A proline juts from a loop in cobalamin adenosyltransferase from Acinetobacter, the target of this design. Beside it runs a short helix bearing valine and leucines, with charged side chains around the edges. The starting binder, a helical protein of 66 residues, lies across this patch.

Target sequence: MTLIKLSEARQLVDFSLALSKRNNLNICIAIYDPHANLMAFERMDGSMLGSIDLAMRKAKTACLFRIATHVLGKLSQPNMPVWSIELSNGNLTTIAGGIPIRCNDELYGSIGISGGTAEEDYEIAKQSVDLFLNSKGLQK

Starting binder: GASLREQFRRFRDKYRDDLREYFGGDEDRQDRVFAIFENVDEDEEDSLRQLFRLFASHVLAFIARR

Modelled complex:
């Protein structure tokens, strides 16, 4: 299993900060390695305190299940097969904004974004990963 | 590999009676779950494939416990 390096985690943070600034958002950004350990975290001035833990929890969730957090949410709603999954692993979240980072069909790490709407958080995460993979010539 | 939709349909057909029992005969809930794997967005395909594996593992565990 190839691990995301600190320099690469910093690139993802920088992409996310630039995108947030363009959208006038104050976010928290978390980058995890494929073993669900924190590699990098950044808190923008003016972000909500709740976004600190939430960004990290989004990244952790996406890493542990290798599933974008809102996609996992499709089965974790009331009356759905894995409704209680958010109570596992020290609590998880299915709020959008957490995405696994895949390289050549292997988990490389994950990213979590919190501070805008759930949809805005997801778009920043998705665009950041796309920019990162393109800059390295890597396949998802 | 077979597309996610094809993999899901093979699973659905193979375990049709088991799935009916798994959902306790709740056809509406079963249909909502099935729609998730019938309507595959290209941007979400990798995540949906992992979600299907998670769902399938729960069904297979249910079958094994009978």
């Amino acid at each position: 299993m190839t691990l995301i390096k600190l320099s690469e985690a910093r690139q993802l943070v920088d992409f996310s900060l630039a995108l947030s600034k363009r959208n006038n958002l104050n976010i928290c950004i978390a980058i995890y390695d494929p073993h669900a350990n924190l590699m990098a975290f950044e808190r923008m001035d003016g972000s909500m305190l709740g976004s600190i833990d939430l960004a990290m929890r989004k990244a952790k969730t996406a890493c542990l299940f290798r599933i974008a957090t809102h996609v996992l949410g499709k089965l974790s709603q009331p009356n759905m097969p894995v409704w209680s999954i958010e109570l596992s692993n020290g609590n998880l979240t299915t709020i959008a904004g957490g995405i696994p980072i895949r390289c050549n069909d292997e988990l490389y790490g994950s990213i979590g974004i919190s501070g805008g709407t759930a949809e805005e958080d997801y778009e920043i995460a998705k665009q950041s990963v796309d920019l990162f993979l393109n800059s390295k010539g890597l396949q998802k | 590999g077979a597309s996610l939709r094809e993999q899901f349909r093979r699973f659905r057909d193979k375990y049709r009676d088991d799935l009916r029992e798994y959902f306790g005969g709740d056809e509406d809930r079963q249909d909502r779950v099935f729609a998730i794997f019938e309507n595959v967005d290209e941007d979400e395909e990798d995540s949906l494939r992992q979600l299907f594996r998670l769902f399938a593992s729960h069904v297979l565990a249910f079958i094994a416990r009978r």

Nothing here has been tested at the bench: structures and effects on binding all come from a model. Each mutant is built on the best design so far, and its edits are kept only if it does better. Residues named below belong to the binder if numbered under 60, and otherwise to the target.

## Mutant 1: E44K, L48I

The binder receives E44K and L48I, and the predicted outcome is a decline in binding. E44, in a loop, hydrogen-bonds to the target's H70, while L48, in helix 3, rests against V71 and K74. A new positive charge near K74 may be unwelcome, but the mutant's placement is too uncertain to tell.

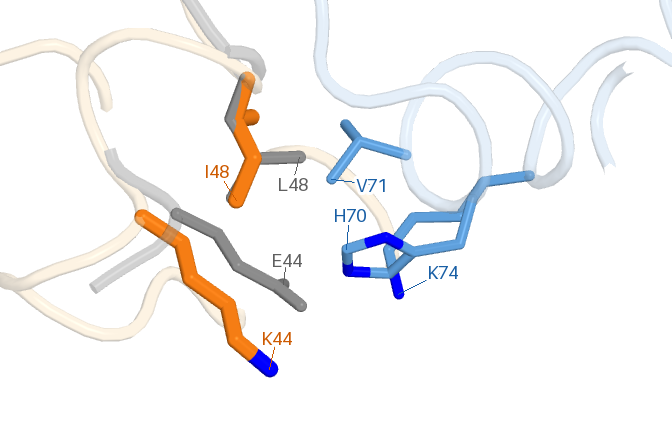
E44K and L48I overlaid on the earlier pose near H70, V71 and K74, with old side chains gray, new ones orange and target residues blue. Dashes in these pictures mark polar contacts in a single prediction; the text follows the consensus of the predictions, so the two can differ.

## Mutant 2: S47F, L51W

With S47F and L51W, modelled binding trails the starting design by a wide margin. S47 hydrogen-bonds to the target's backbone at A68, and L51 nestles among I67, V71, L72 and L75. No reliable pose emerges, perhaps because these snug spots cannot take large rings.

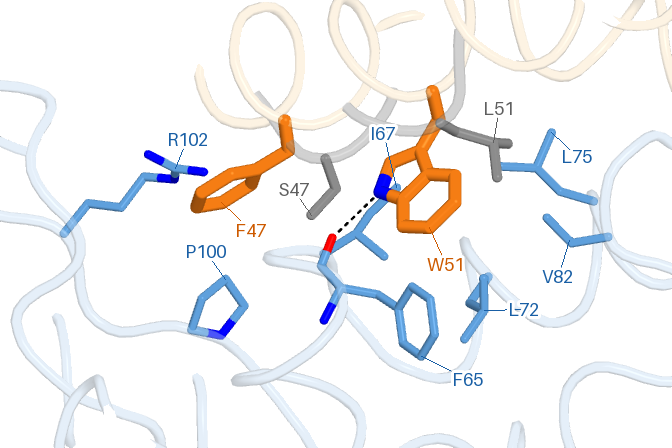
S47F and L51W near the target's I67, L72 and L75.

## Mutant 3: R29M, F37Y, L48I

Under R29M, F37Y and L48I, predicted affinity moves downward. In helix 2, M29 keeps arginine's contact with N79 and adds M80, while position 37 only grazes L75 either way. I48 loses K74 and hardly reaches V71, a plausible cost, though the edits cannot be separated.

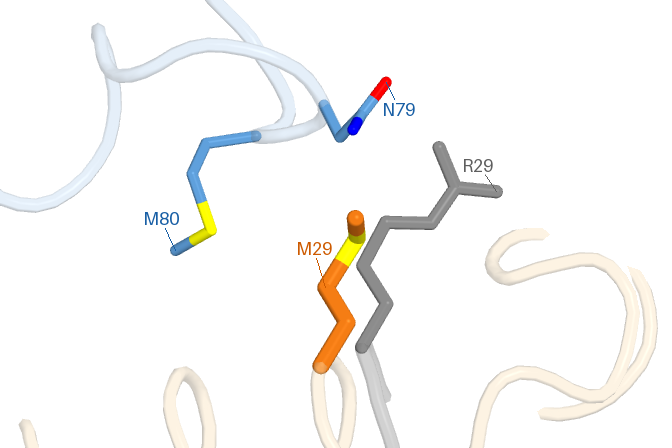
R29M beside the target's N79 and M80.

## Mutant 4: R29E, R32A

The mutant carrying R29E and R32A shows reduced binding in the model. Both arginines face the target's loop, R29 leaning on N79 and R32 skimming N79 and M80. One charge is reversed and the other removed, but without a dependable pose the cause stays open.

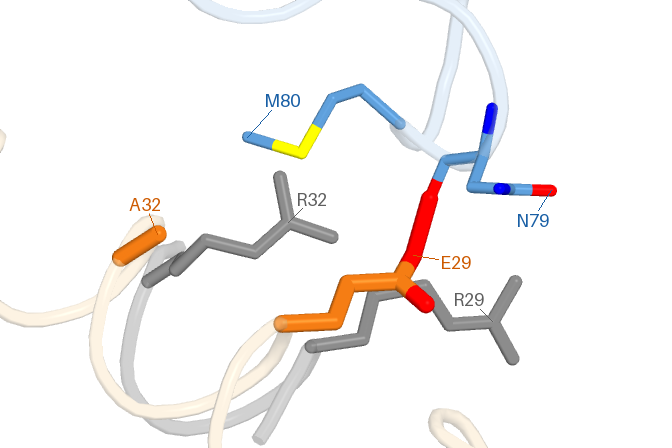
R29E and R32A near the target's N79 and M80.

## Mutant 5: L51V, H58I

Next come L51V and H58I, and computed binding drops. The shorter V51 no longer reaches L72, I58 only brushes the V82 that histidine lay against, and the binder's V33 loses L75. The hydrophobic center seems to be less well filled.

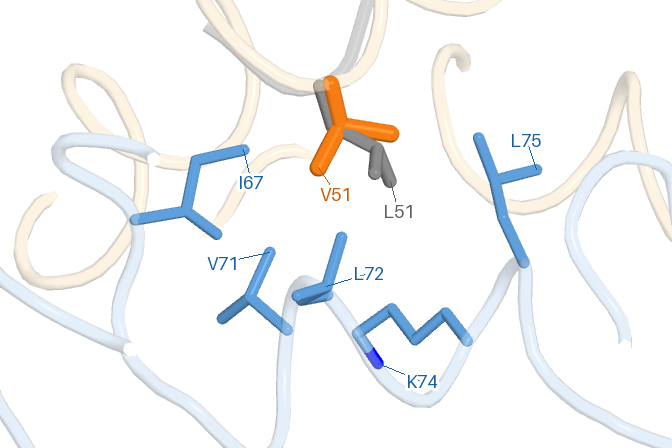
L51V among the target's I67, V71, L72 and L75.

## Mutant 6: S47T, F55P

The edits are S47T and F55P, and the predicted result is a steep decline. Threonine adds a methyl where serine fits against I67 and V71. Proline removes the ring that covers the target's P81 and probably disrupts helix 3. The model cannot place this mutant with confidence.

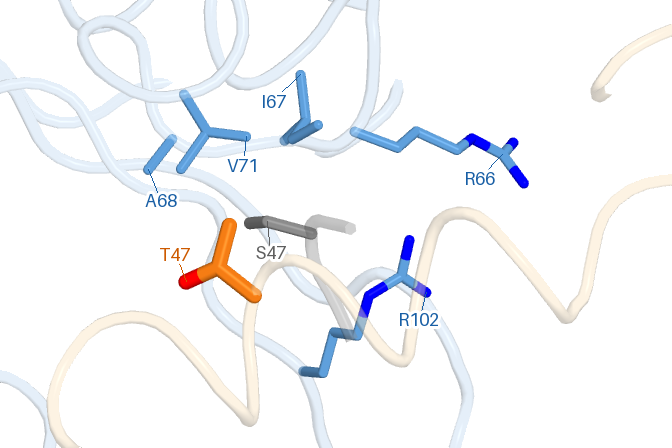
S47T near the target's I67, A68 and V71.

## Mutant 7: R29V, R32L, L51M

With R29V, R32L and L51M, expected binding falls far behind the starting design, and no trustworthy pose is found. Greasy side chains replace the arginines near polar N79, and flexible methionine may fill the L51 pocket less neatly than branched leucine. Any of these could contribute.

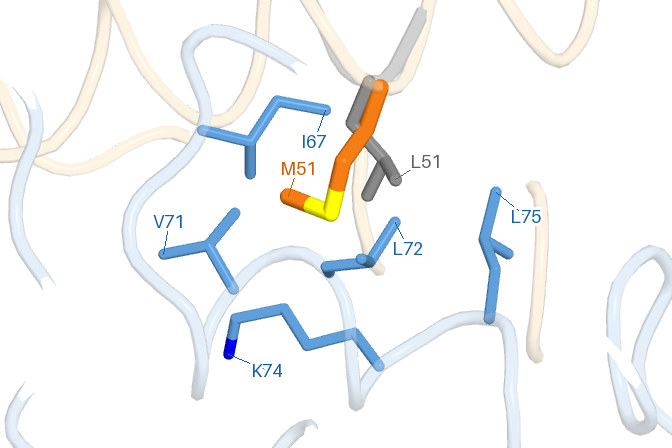
L51M overlaid on the earlier pose among the target's I67, V71, L72 and L75.

## Mutant 8: D46Y, L54V

Under D46Y and L54V, modelled affinity slips. Y46 removes a negative charge close to the target's D105 and lies against R66 and R102, which looks helpful. However, V54 gives up leucine's light touch on L72 and I85, and the binder's D43 loses K126.

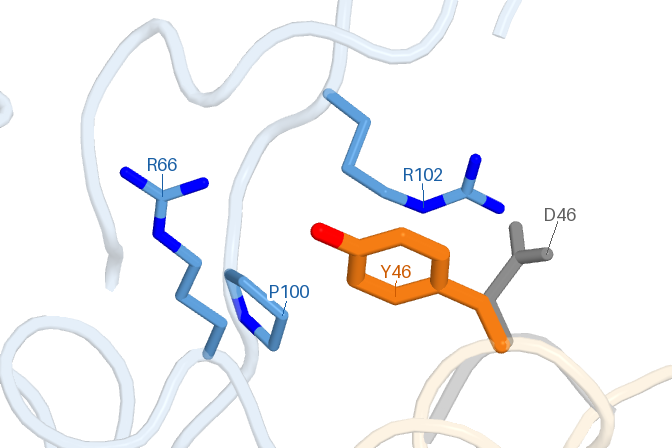
D46Y beside the target's R66 and R102.

## Mutant 9: D46L, Q50I

The D46L and Q50I mutant shows weaker predicted binding. L46 meets R102, and I50 keeps glutamine's contacts with R66 and I67. The contacts offer no clear explanation, though purely hydrophobic side chains may be a poor match for this arginine-lined edge.

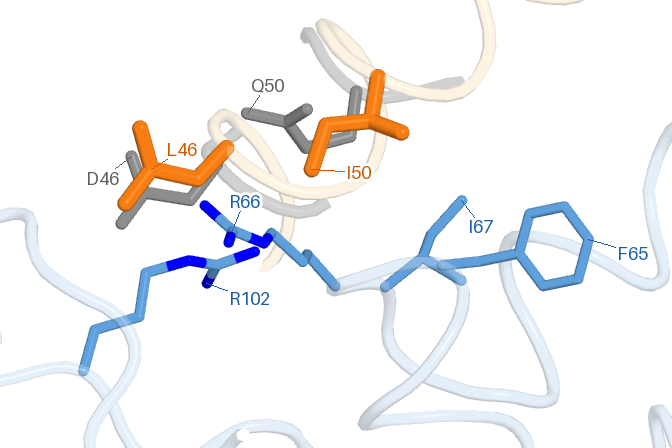
D46L and Q50I near the target's R66, I67 and R102.

## Mutant 10: L48I, L51E, F55M

L48I, L51E and F55M go in together, and binding plunges, according to the model. No convincing pose remains. Burying glutamate among the target's I67, V71, L72 and L75 is the likeliest problem, although isoleucine at 48 and the missing ring over P81 may add to it.

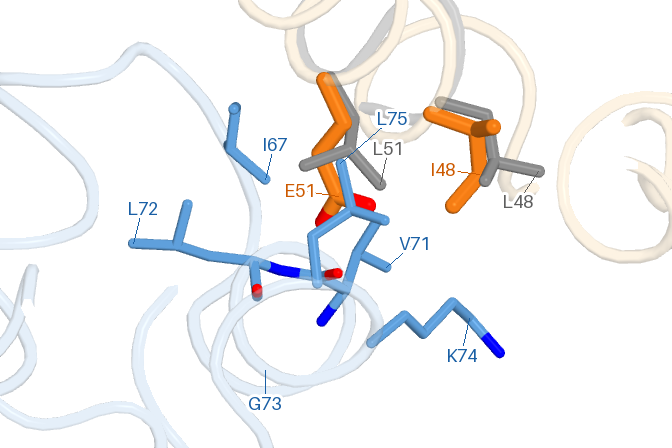
L48I and L51E overlaid on the earlier pose near the target's V71, L72, K74 and L75.

## Mutant 11: E44M, S47A, Q50W

The binder takes E44M, S47A and Q50W, and the computed outcome is a large decline. The side chains at 44 and 47 can no longer make their hydrogen bonds to H70 and A68, and tryptophan may crowd R66 and I67. The pose is too doubtful to check these ideas.

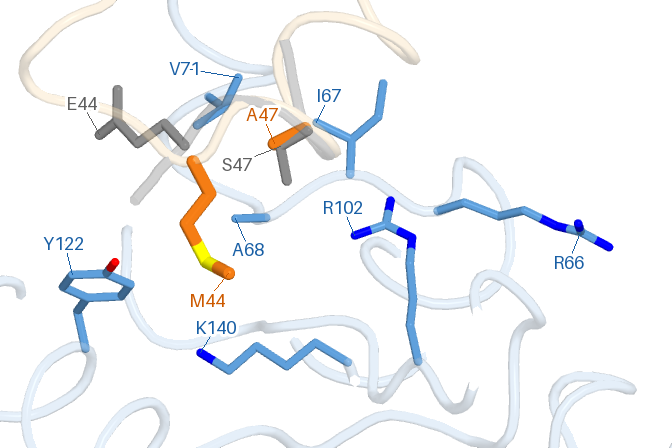
E44M and S47A overlaid on the earlier pose near the target's I67, A68 and V71.

## Mutant 12: D46S, L54H

With D46S and L54H, predicted binding trails the starting design. S46 touches R102 and takes away the charge near D105, but H54 finds no lasting partner where leucine skimmed L72, V82 and I85. That greasy corner may prefer leucine.

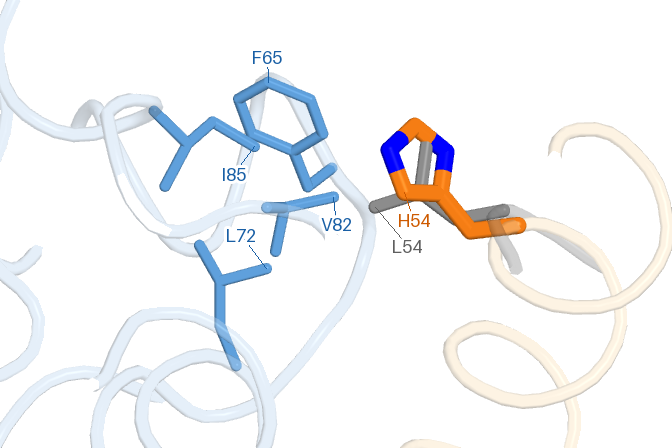
L54H near the target's L72, V82 and I85.

## Mutant 13: I36V, H58R

Under I36V and H58R, predicted affinity moves upward. The edited residues themselves touch less: V36 keeps K74 but releases L75, and R58 only grazes P81 and V82. The gain may come from elsewhere, since the binder's F37 now settles on L75 and E44 forms a salt bridge with K74. Both edits are kept.

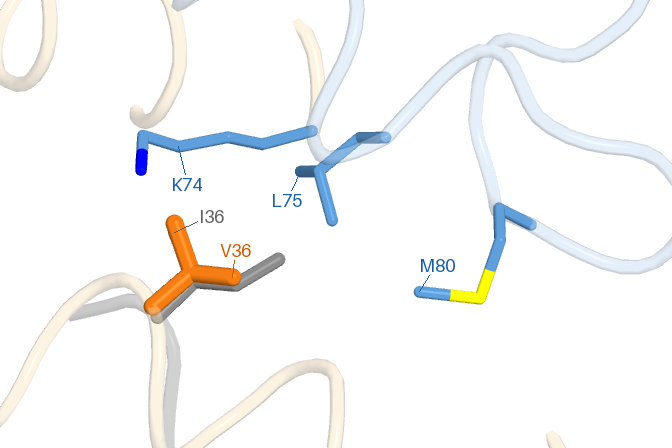
I36V near the target's K74 and L75.

## Mutant 14: Y22F, R29A, L48Y

The mutant with Y22F, R29A and L48Y shows essentially unchanged binding in the model. F22, in helix 1, closes on P81, and Y48 stays on V71. A29 loses the hydrogen bond arginine now makes to N79's backbone. E44 trades H70 and K74 for Y122, and D46 pairs with R102. Gains and losses seem to cancel, and none of the edits is kept.

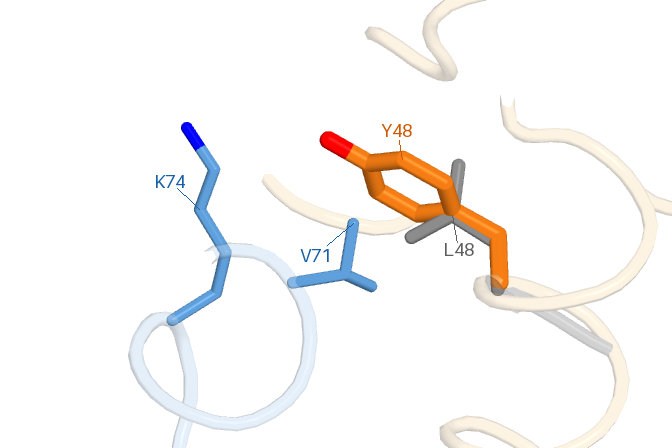
L48Y beside the target's V71 and K74.

## Mutant 15: E44Q, R58Y

E44Q and R58Y are tried, and modelled binding drops sharply. Q44 keeps the hydrogen bond to H70 but, being neutral, cannot form the salt bridge with K74. Y58 sits against V82, while R29 loses its hydrogen bond to N79. The lost polar links may be responsible.

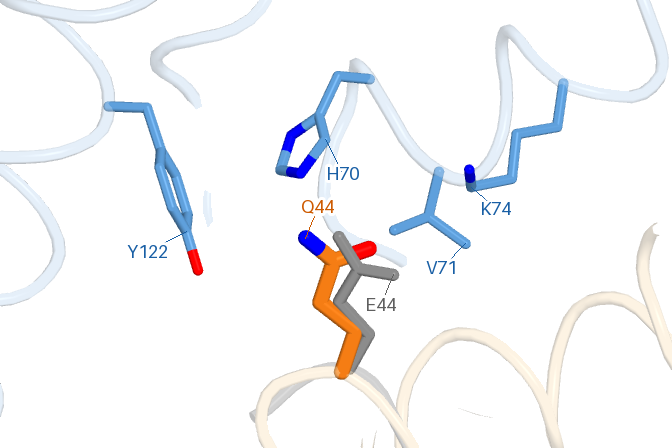
E44Q near the target's H70, V71 and K74.

## Mutant 16: D46Q, L48Y

The edits are D46Q and L48Y, and the predicted outcome is an improvement. Q46 stays against R102 and hydrogen-bonds to D105, which aspartate presumably repelled. Y48 spans V71 and K74. As in mutant 14, E44 leaves H70 and K74 to hydrogen-bond with Y122, suggesting that Y48 prompts the switch. Both edits carry forward.

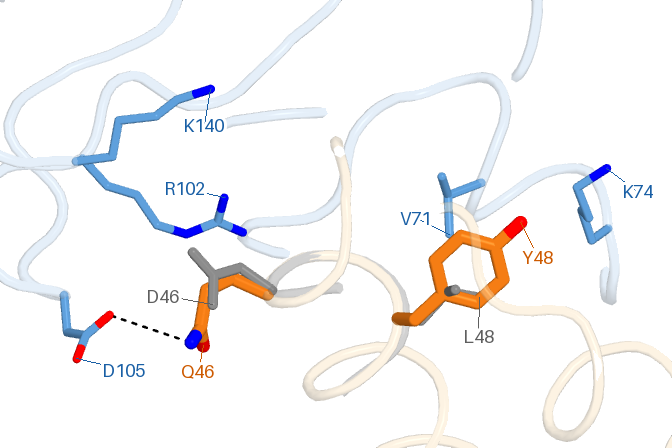
D46Q and L48Y with the target's V71, K74, R102 and D105.

## Mutant 17: F8S, D28E, Q50N

With F8S, D28E and Q50N, computed binding surpasses the best design so far. Positions 8 and 28 make no stable contact with the target before or after. The shorter N50 keeps I67 and gains a hydrogen bond to R66's backbone, making it the likeliest contributor, though it is not tested alone. All three edits stay.

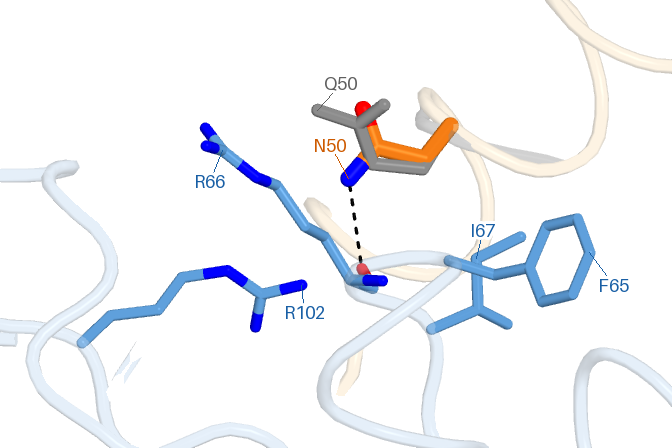
Q50N beside the target's R66 and I67.

## Mutant 18: R29F, N50M

Under R29F and N50M, predicted affinity falls steeply. F29 lies on N79 and M80, and M50 on R66 and I67, but neither side chain can hydrogen-bond to the target's backbone as its predecessor does. Y48 also loses K74. Greasy contact seems a poor substitute here, and both edits are dropped.

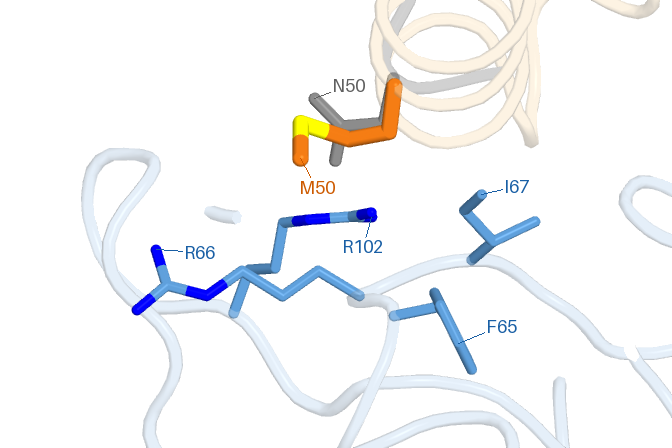
N50M beside the target's R66 and I67.

## What this target wants

The best design overall is mutant 17, predicted to bind far better than the start, with a confidently modelled interface. It carries F8S, D28E, I36V, D46Q, L48Y, Q50N and H58R.

Final binder: GASLREQSRRFRDKYRDDLREYFGGDEERQDRVFAVFENVDEDEEQSYRNLFRLFASRVLAFIARR

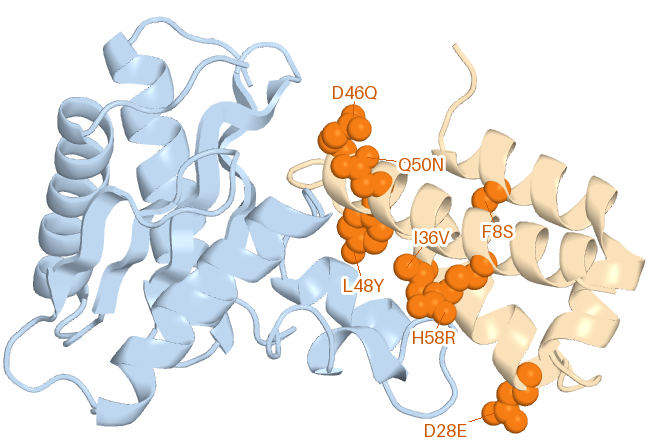
The final complex, with the target pale blue, the binder pale orange and side chains that differ from the start as orange spheres.

The predictions favor a hydrophobic center. The binder's L51 sits among the target's I67, V71, L72 and L75, while V33, F37 and F55 help cover L75, and F23, V33 and F55 surround P81. L54 and R58 meet V82, and tyrosine at 48 spans V71 and K74.

Around that center, they favor polar side chains with specific partners. R29, S47 and N50 hydrogen-bond to the target's backbone at N79, A68 and R66. D43 pairs with K126, E44 reaches Y122, and neutral Q46 lies against R102.

Every mutant is built from several edits, so the cautions are inferences. The predictions argue against replacing L51, S47, L54 or F55, removing the negative charge at 44, placing isoleucine at 48, or putting large greasy side chains at 29, 46 and 50.